The target was a hemerythrin-like domain-containing protein from Hydrotalea, and the sequence used may be just one domain of it.

Target sequence: MPIKRSEAMQPLSRQHHNALLFCLLLKKGIAKKADNSVMKDFCISFWENDLMHHFQLEEDLLYSLGNTYPVLQSGLLQMKDEHTALQQYMNQIKIHVTYAILTEYVNLLEKHVRFEERILFPHIENTINSNILQQIGKALVQEEEHNCLQYPIHFWE

The site ran along a helical stretch from Gln10 to Lys28, bordered by Arg114 and Arg118 and by the largely looped tail from Glu145 to Glu157. The binder was a 63-residue miniprotein with two helices.

Starting binder: QEDDTFKEYLREQLESLERRFERELREAKKTGMSEKEIKKMVKKFKKQLKQYLKYFKEVKDLL

Predicted complex (target, then binder):
């Protein structure tokens, strides 16, 4: 089911689209057994240039909503726990990359993005006051659009 | 209406790509790059744009 995203949350959803693009490209590389060291560098680059900032925005702007809206607490905790798990996979990738770890990482990231798009964000949008949603949107107005197709080594081809 | 977020994402990605290409083209002309090299840049940009559209359609299916 397509979900209409509020204007305020659209910048985060666009970052999710970029993250799904990242997942698509990484899965293509894994499927063809592309060089692990090249895919490691791709993962690190995307983490450092895109995902860390995205996760920090979500935690900064959304996590405290659970203080005002207790019904959101479980979903917001799941968001933070999945960010932590993805960081742990990134630490493993930095130390010793394998196809198995890359596969677990990309599957968790895809599942995480779908959880936020299909469950958490609709729940937030249907729960919180419209003035609070607008303030979140104002904090996001300067977000730049990134595109992981700009990565110079197209190992997925 | 249900496609608004994806359509906005696509539009912004295409505009960002075009702005970067225009900046690169201006720098190439400023540094005296040959007409042959500039035509190669344009061809590479058109190929990149076509690939973007293909991958963005696949991403839409993942949502």
């Amino acid at each position: 089911m397509p979900i209409k995203r509020s204007e305020a949350m659209q910048p985060l959803s666009r970052q999710h689209h970029n993250a799904l693009l990242f997942c698509l490209l990484l899965k293509k590389g894994i499927a063809k057994k592309a060089d692990n060291s090249v895919m490691k560098d791709f993962c690190i680059s995307f983490w450092e240039n895109d995902l860390m900032h995205h996760f920090q925005l979500e935690e900064d702007l959304l996590y405290s909503l659970g203080n005002t809206y207790p019904v959101l607490q479980s979903g917001l905790l799941q968001m933070k726990d999945e960010h932590t798990a993805l960081q742990q996979y990134m630490n493993q990738i930095k130390i010793h990359v394998t196809y198995a770890i890359l596969t677990e990482y990309v599957n968790l990231l895809e599942k995480h993005v779908r959880f936020e798009e299909r469950i958490l964000f609709p729940h937030i949008e249907n729960t919180i006051n419209s003035n609070i949603l607008q303030q979140i949107g104002k904090a996001l107005v300067q977000e730049e659009e990134h595109n992981c197709l700009q990565y110079p080594i197209h190992f997925w081809e | 209406q249900e496609d608004d977020t994806f359509k906005e994402y696509l539009r912004e990605q295409l505009e960002s790509l075009e702005r970067r290409f225009e900046r690169e083209l201006r720098e190439a002309k400023k540094t005296g790059m040959s007409e042959k090299e500039i035509k190669k840049m344009v061809k590479k940009f058109k190929k990149q744009l076509k690939q973007y559209l293909k991958y963005f359609k696949e991403v839409k299916d993942l949502l």

All structures and binding outcomes here were computed predictions, with nothing measured. Each trial altered the best design so far, the baseline. Replacements always refer to the binder, and the residues they touched belong to the target.

The first trial was Val59→Pro + Leu62→Pro, late in the second helix. Val59 had rested against His17, Leu20 and Leu21, while Leu62 touched Leu20 and hydrogen-bonded through its backbone to Arg114. The model rated the variant less likely to bind and could not place it reliably. Proline lacks a backbone NH, so these replacements probably disrupted the helix.

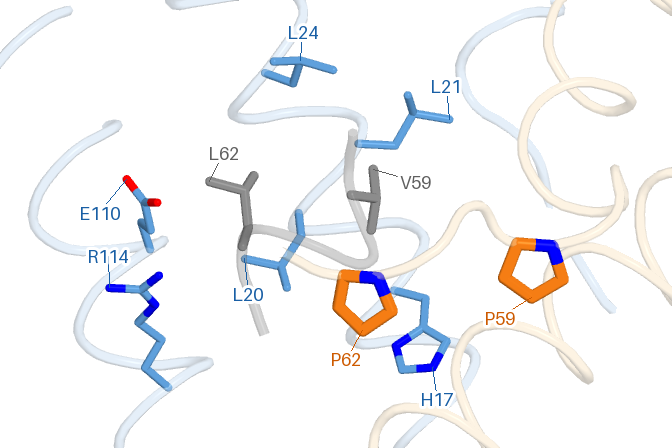
Val59→Pro + Leu62→Pro laid onto the baseline pose near Leu20 and Arg114, with old side chains gray, new ones orange and target residues blue. In every panel, a dashed line is a polar contact in that particular model; only those that persist from model to model count as bonds in the text.

Next came Glu2→Arg + Phe6→Arg + Tyr55→Gln. Glu2 had touched Pro2, Phe6 had grazed His17, and Tyr55 had covered Leu24, Leu25, Lys28 and Leu149. Predicted binding became less likely, again with an uncertain pose. Polar glutamine may have suited the leucines poorly, but the added positive charges could also have been responsible.

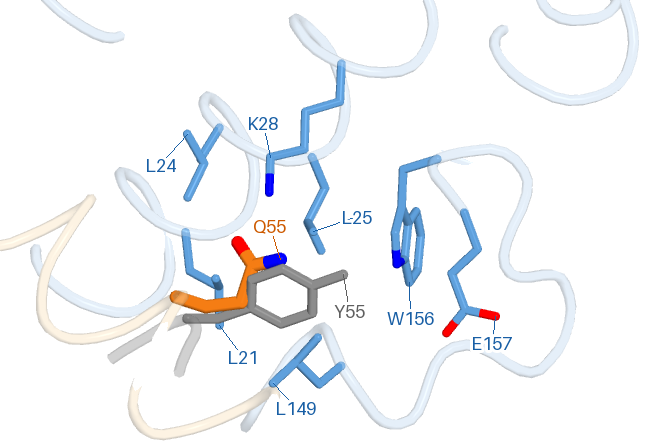
Tyr55→Gln beside the target's Leu24, Leu25, Lys28 and Leu149.

Tyr55→Ile changed that same leucine-covering residue alone. By the model, binding was about as likely as before. Isoleucine reached only Leu25, but the first helix gained contacts with His17, Asn18 and Asn147, which perhaps compensated. The starting design remained the baseline.

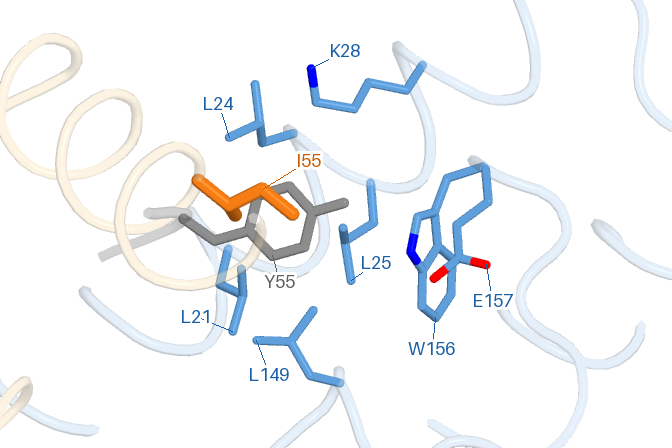
Tyr55→Ile with the target's Leu24, Leu25 and Leu149.

Leu62→Met replaced the residue lying against Leu20 and bonded to Arg114. This design was more likely to bind, by the model, and became the baseline. Methionine kept those contacts and extended to Leu24 and Glu110, while the binder's Thr5 and Phe6 also settled against the target. A longer, flexible nonpolar chain seemed to follow this surface better.

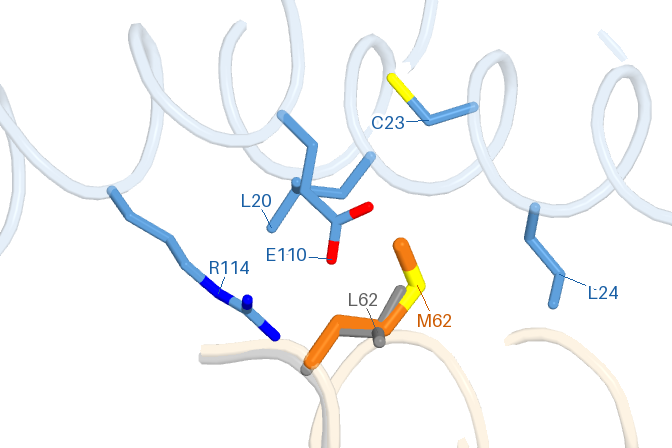
Leu62→Met among the target's Leu20, Leu24, Glu110 and Arg114.

Met62→Tyr then put a ring in that spot between Leu20, Leu24 and Glu110. The model found the variant far less likely to bind and offered no dependable pose. A rigid, bulky ring may not have fitted where leucine and methionine had.

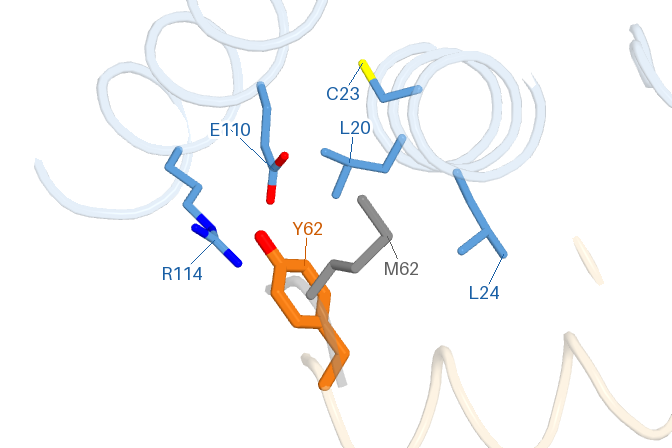
Met62→Tyr laid onto the baseline pose near Leu20, Leu24 and Glu110.

In the first helix, Arg20→Phe changed a residue that leaned on Gln150. Binding was predicted to be more likely, and the replacement was kept. Phenylalanine touched the same partner, while the binder's Tyr9 gained a hydrogen bond to Asn18 and Gln13 a backbone bond to Asn147. The local contacts did not explain the gain.

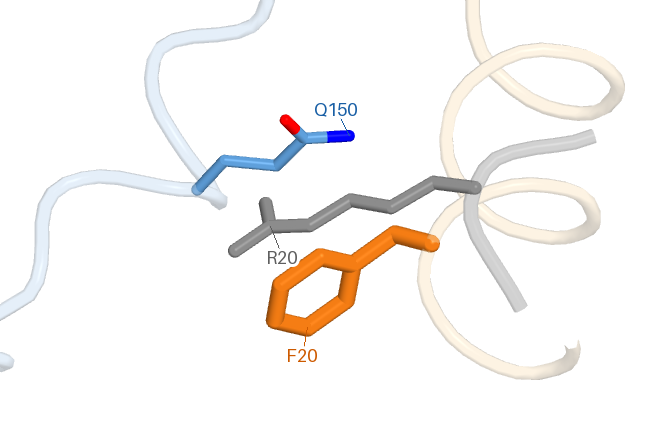
Arg20→Phe next to the target's Gln150.

The following trial combined Thr5→Leu + Gln13→Arg + Tyr55→Leu. Thr5 had touched Ser13, Arg14 and His17, Gln13 had hydrogen-bonded to Asn147, and Tyr55 now reached Trp156 as well as its earlier partners. The combination was less likely to bind, by the model. Leu5 met Gln10 and His17, Arg13 traded the Asn147 bonds for a salt bridge to Glu145, and Leu55 fell short of Leu149 and Trp156. The binder's Glu12 also lost its salt bridge to Arg14. Since isoleucine had been tolerated at 55, the disturbed polar network was a plausible cause, though not an isolated one.

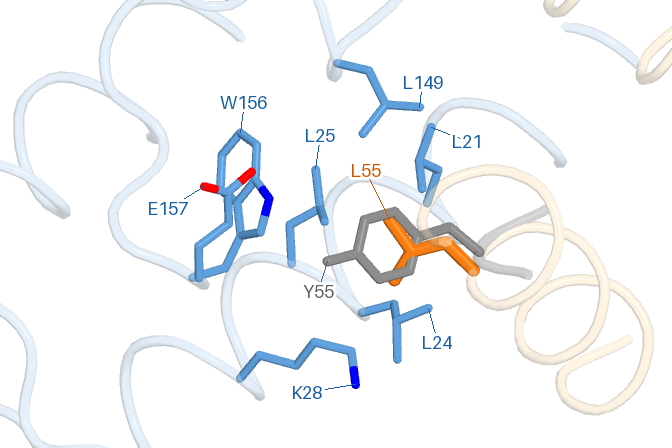
Tyr55→Leu with the target's Leu24, Leu149 and Trp156.

In Glu2→Asn + Tyr9→Trp + Met41→Leu, only Tyr9 had steady partners in the baseline: Arg14, His17, Asn18 and Glu145. The model judged this design more likely to bind, and all three replacements went forward. Tryptophan gave up Glu145 but reached Leu21 and retained a hydrogen bond to Asn18. Asn2 merely brushed Ile3, and Leu41 made no lasting contact. The broader ring, with its NH donor, suited this partly polar patch and may have driven the gain, but it was not tested alone.

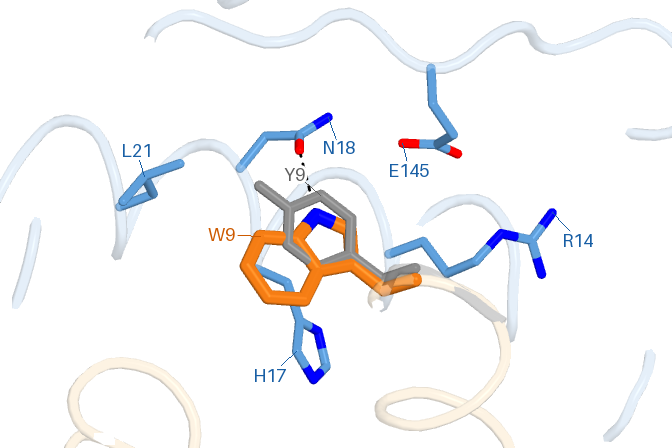
Tyr9→Trp near the target's Arg14, His17, Asn18 and Leu21.

Tyr52→Gly + Phe56→Tyr altered two residues a helical turn apart, both of which had lain against Leu149. The pair was predicted to be more likely to bind and joined the baseline. Gly52 hardly met Leu149, but Tyr56 kept that contact, added Leu21 and hydrogen-bonded to Asn147. The binder's Gln13 also gained bonds to His146 and Asn147. The new hydroxyl may have anchored the loop, with glycine possibly making room.

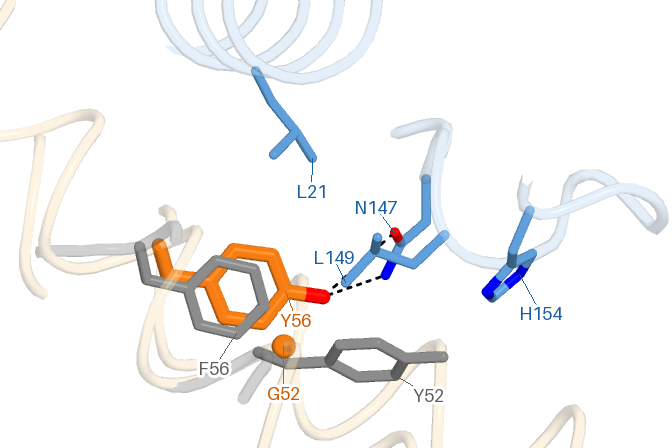
Tyr52→Gly + Phe56→Tyr beside the target's Leu21, Asn147 and Leu149.

Then came Glu12→His + Tyr56→Gly. Glu12 had formed a salt bridge with Arg14 while sitting close to the like-charged Glu145, and Tyr56 had linked Leu21, Leu149 and Asn147. Binding became less likely, by the model. His12 touched Arg14 and hydrogen-bonded to Glu145, but Gly56 held nothing, and the binder's Trp9 lost its bond to Asn18. Removing the ring probably cost more than easing the repulsion returned.

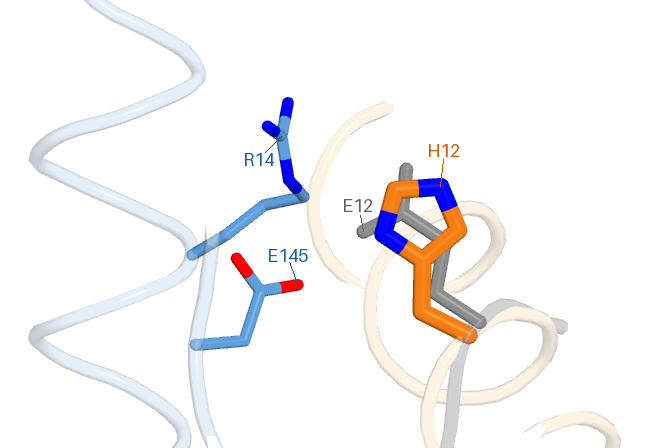
Glu12→His near the target's Arg14 and Glu145.

Gln48→Trp enlarged a second-helix residue that touched His154. The predicted likelihood of binding stayed about level, so the baseline stood. Tryptophan also touched only His154, and its extra surface apparently went unused.

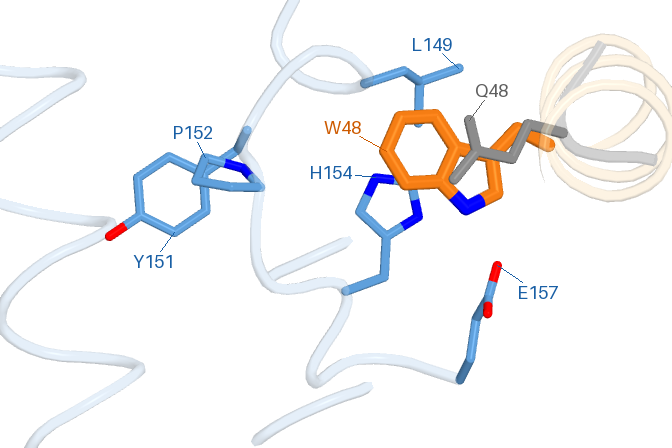
Gln48→Trp near the target's Pro152 and His154.

Glu8→Met + Glu58→Ile removed two negative charges. Glu8 had rested on Arg14, and Glu58 had touched Leu24 while forming a salt bridge with Lys28. The model saw little difference in the chance of binding, and neither was kept. Met8 still touched Arg14 and Ile58 still touched Leu24, suggesting that the lost salt bridge was dispensable or had been offset.

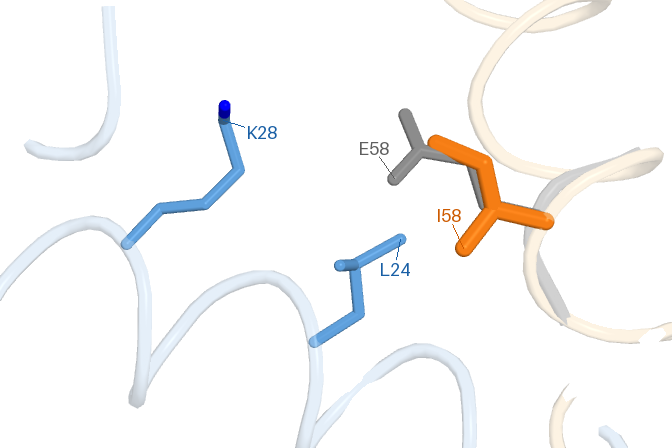
Glu58→Ile beside the target's Leu24 and Lys28.

Thr5→Tyr + Ser16→Ala changed the residue against Ser13, Arg14 and His17 along with one hydrogen-bonded to Gln150. This variant was less likely to bind, by the model. Tyr5 bonded to the target's backbone at Gln10 and Arg14, but Ala16 lost the Gln150 bonds, and the binder's Trp9 lost both Leu21 and its Asn18 bond. Either the missing serine hydroxyl or a helix nudged by the larger ring could have been the cause.

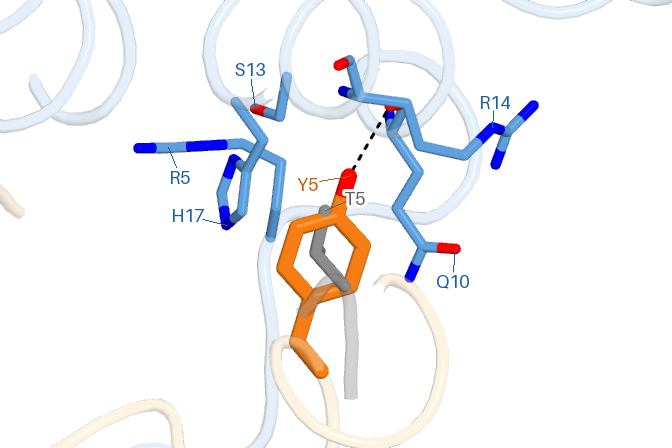
Thr5→Tyr near the target's Gln10, Ser13, Arg14 and His17.

In Asp4→Glu + Phe6→Leu + Tyr56→Phe, Asp4 had no steady partner, Phe6 had touched His17, and Tyr56 had bonded to Asn147 between Leu21 and Leu149. The model made binding far less likely. Glu4 remained free and Leu6 still met His17. Phe56 kept both leucines but lost the hydrogen bond, and the binder's Gln13 loosened its hold on His146 and Asn147. That pointed to the hydroxyl, although the other replacements may have contributed.

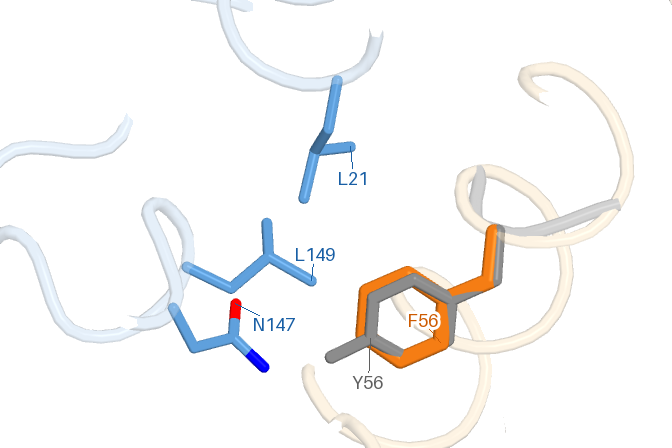
Tyr56→Phe with the target's Leu21, Asn147 and Leu149.

Asn2→Gly + Phe20→Arg changed a loop residue without a steady partner and restored the original residue opposite Gln150. Binding was about equally likely, by the model, and the baseline held. Gly2 skimmed Lys4, Arg20 touched Gln150, and the binder's Leu17 lost Leu149. Phenylalanine's earlier advantage may therefore have depended on its context.

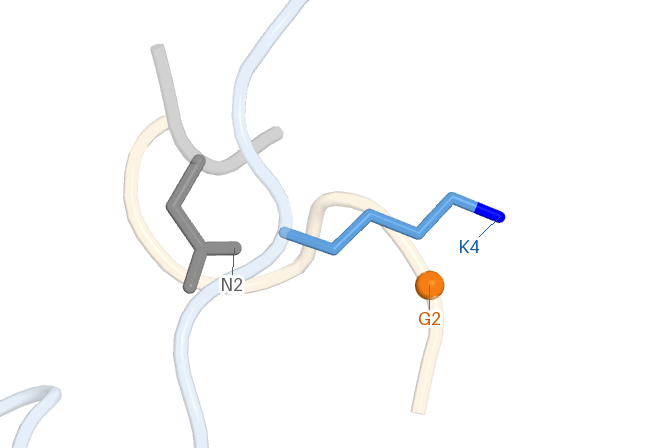
Asn2→Gly near the target's Lys4, with the old binder laid onto the new pose.

Asp4→Trp replaced another loop residue with no regular contact. The predicted chance of binding hardly moved, and the replacement was dropped. Tryptophan found no partner either, so its bulk presumably had nothing to act on.

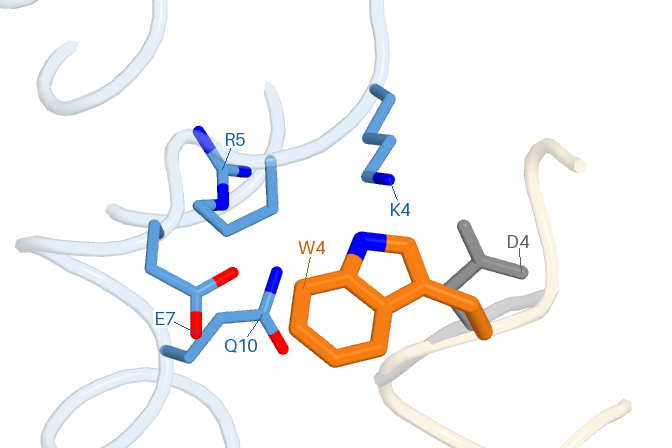
Asp4→Trp with the target's Lys4, Arg5, Glu7 and Gln10.

Gln48→Trp + Gln51→Asn revisited the residue on His154, together with a neighbor that had no stable contact. The model found this design more likely to bind, making it the baseline. Trp48 now lay against Pro152 and His154 and hydrogen-bonded to the latter, while Asn51 bonded to Glu157. Since tryptophan alone had made no difference, the shorter amide appeared to matter, either by itself or by helping the ring settle.

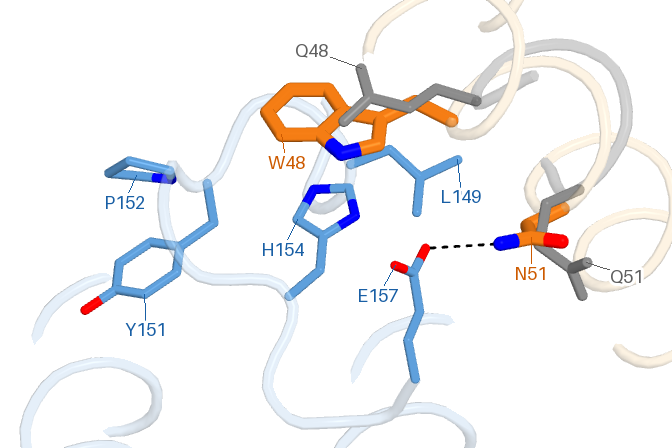
Gln48→Trp + Gln51→Asn near the target's Pro152, His154 and Glu157.

Glu12→Gln + Val59→Leu altered the salt-bridge partner of Arg14 and the residue nestled against His17, Leu20 and Leu21. By the model, the likelihood of binding was essentially unchanged, and neither was kept. Gln12 still touched Arg14, shedding both the salt bridge and the repulsion from Glu145, which may have canceled out. Leu59 kept the leucines but lost His17.

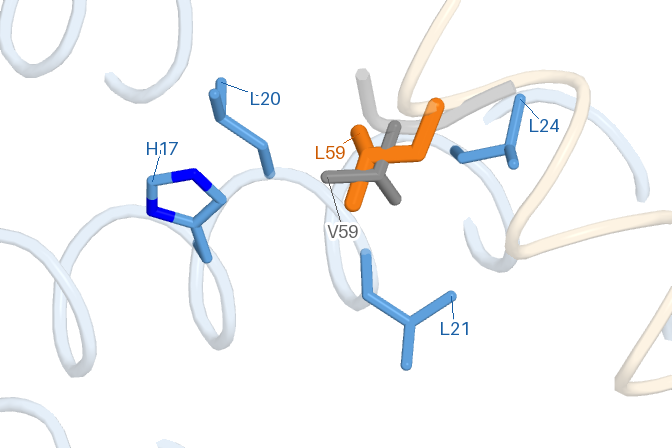
Val59→Leu among the target's His17, Leu20 and Leu21.

The best design was thus the one completed by Gln48→Trp + Gln51→Asn. It also carried Asn2, Trp9, Phe20, Leu41, Gly52, Tyr56 and Met62. With a confidently modelled interface, it was predicted to be far more likely to bind than the starting design.

Final binder: QNDDTFKEWLREQLESLERFFERELREAKKTGMSEKEIKKLVKKFKKWLKNGLKYYKEVKDML

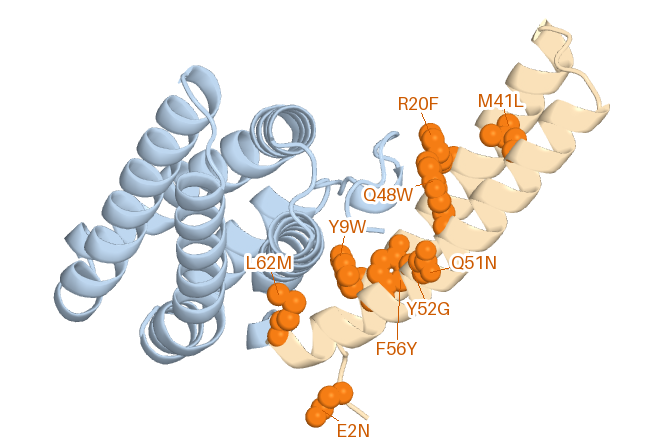
The final complex, with the target pale blue, the binder pale orange and side chains that differ from the start as orange spheres.

The predictions favored nonpolar cover for the target's Leu20, Leu21, Leu24, Leu25 and Leu149, edged with hydrogen bonds. In the binder, that meant tyrosine or a nonpolar substitute at 55, valine or perhaps leucine at 59, and flexible methionine at 62. Tryptophan at 9 and tyrosine at 56 each combined a ring against Leu21 with a polar bond, to Asn18 and Asn147 respectively. Gln13 and Ser16 supplied bonds to the target's His146, Asn147 and Gln150, while Trp48 with Asn51 held Pro152, His154 and Glu157. Most of these preferences came from combined replacements, so individual credit remained uncertain.

The model disfavored prolines late in the second helix, tyrosine at 62, and combinations that enlarged Thr5 or stripped hydrogen-bonding side chains from the Asn147 and Gln150 region. It gave no reward for bulk at position 4, and seemed to care less about the salt bridges from the binder's Glu12 and Glu58 than about close nonpolar fit and well-placed hydrogen bonds.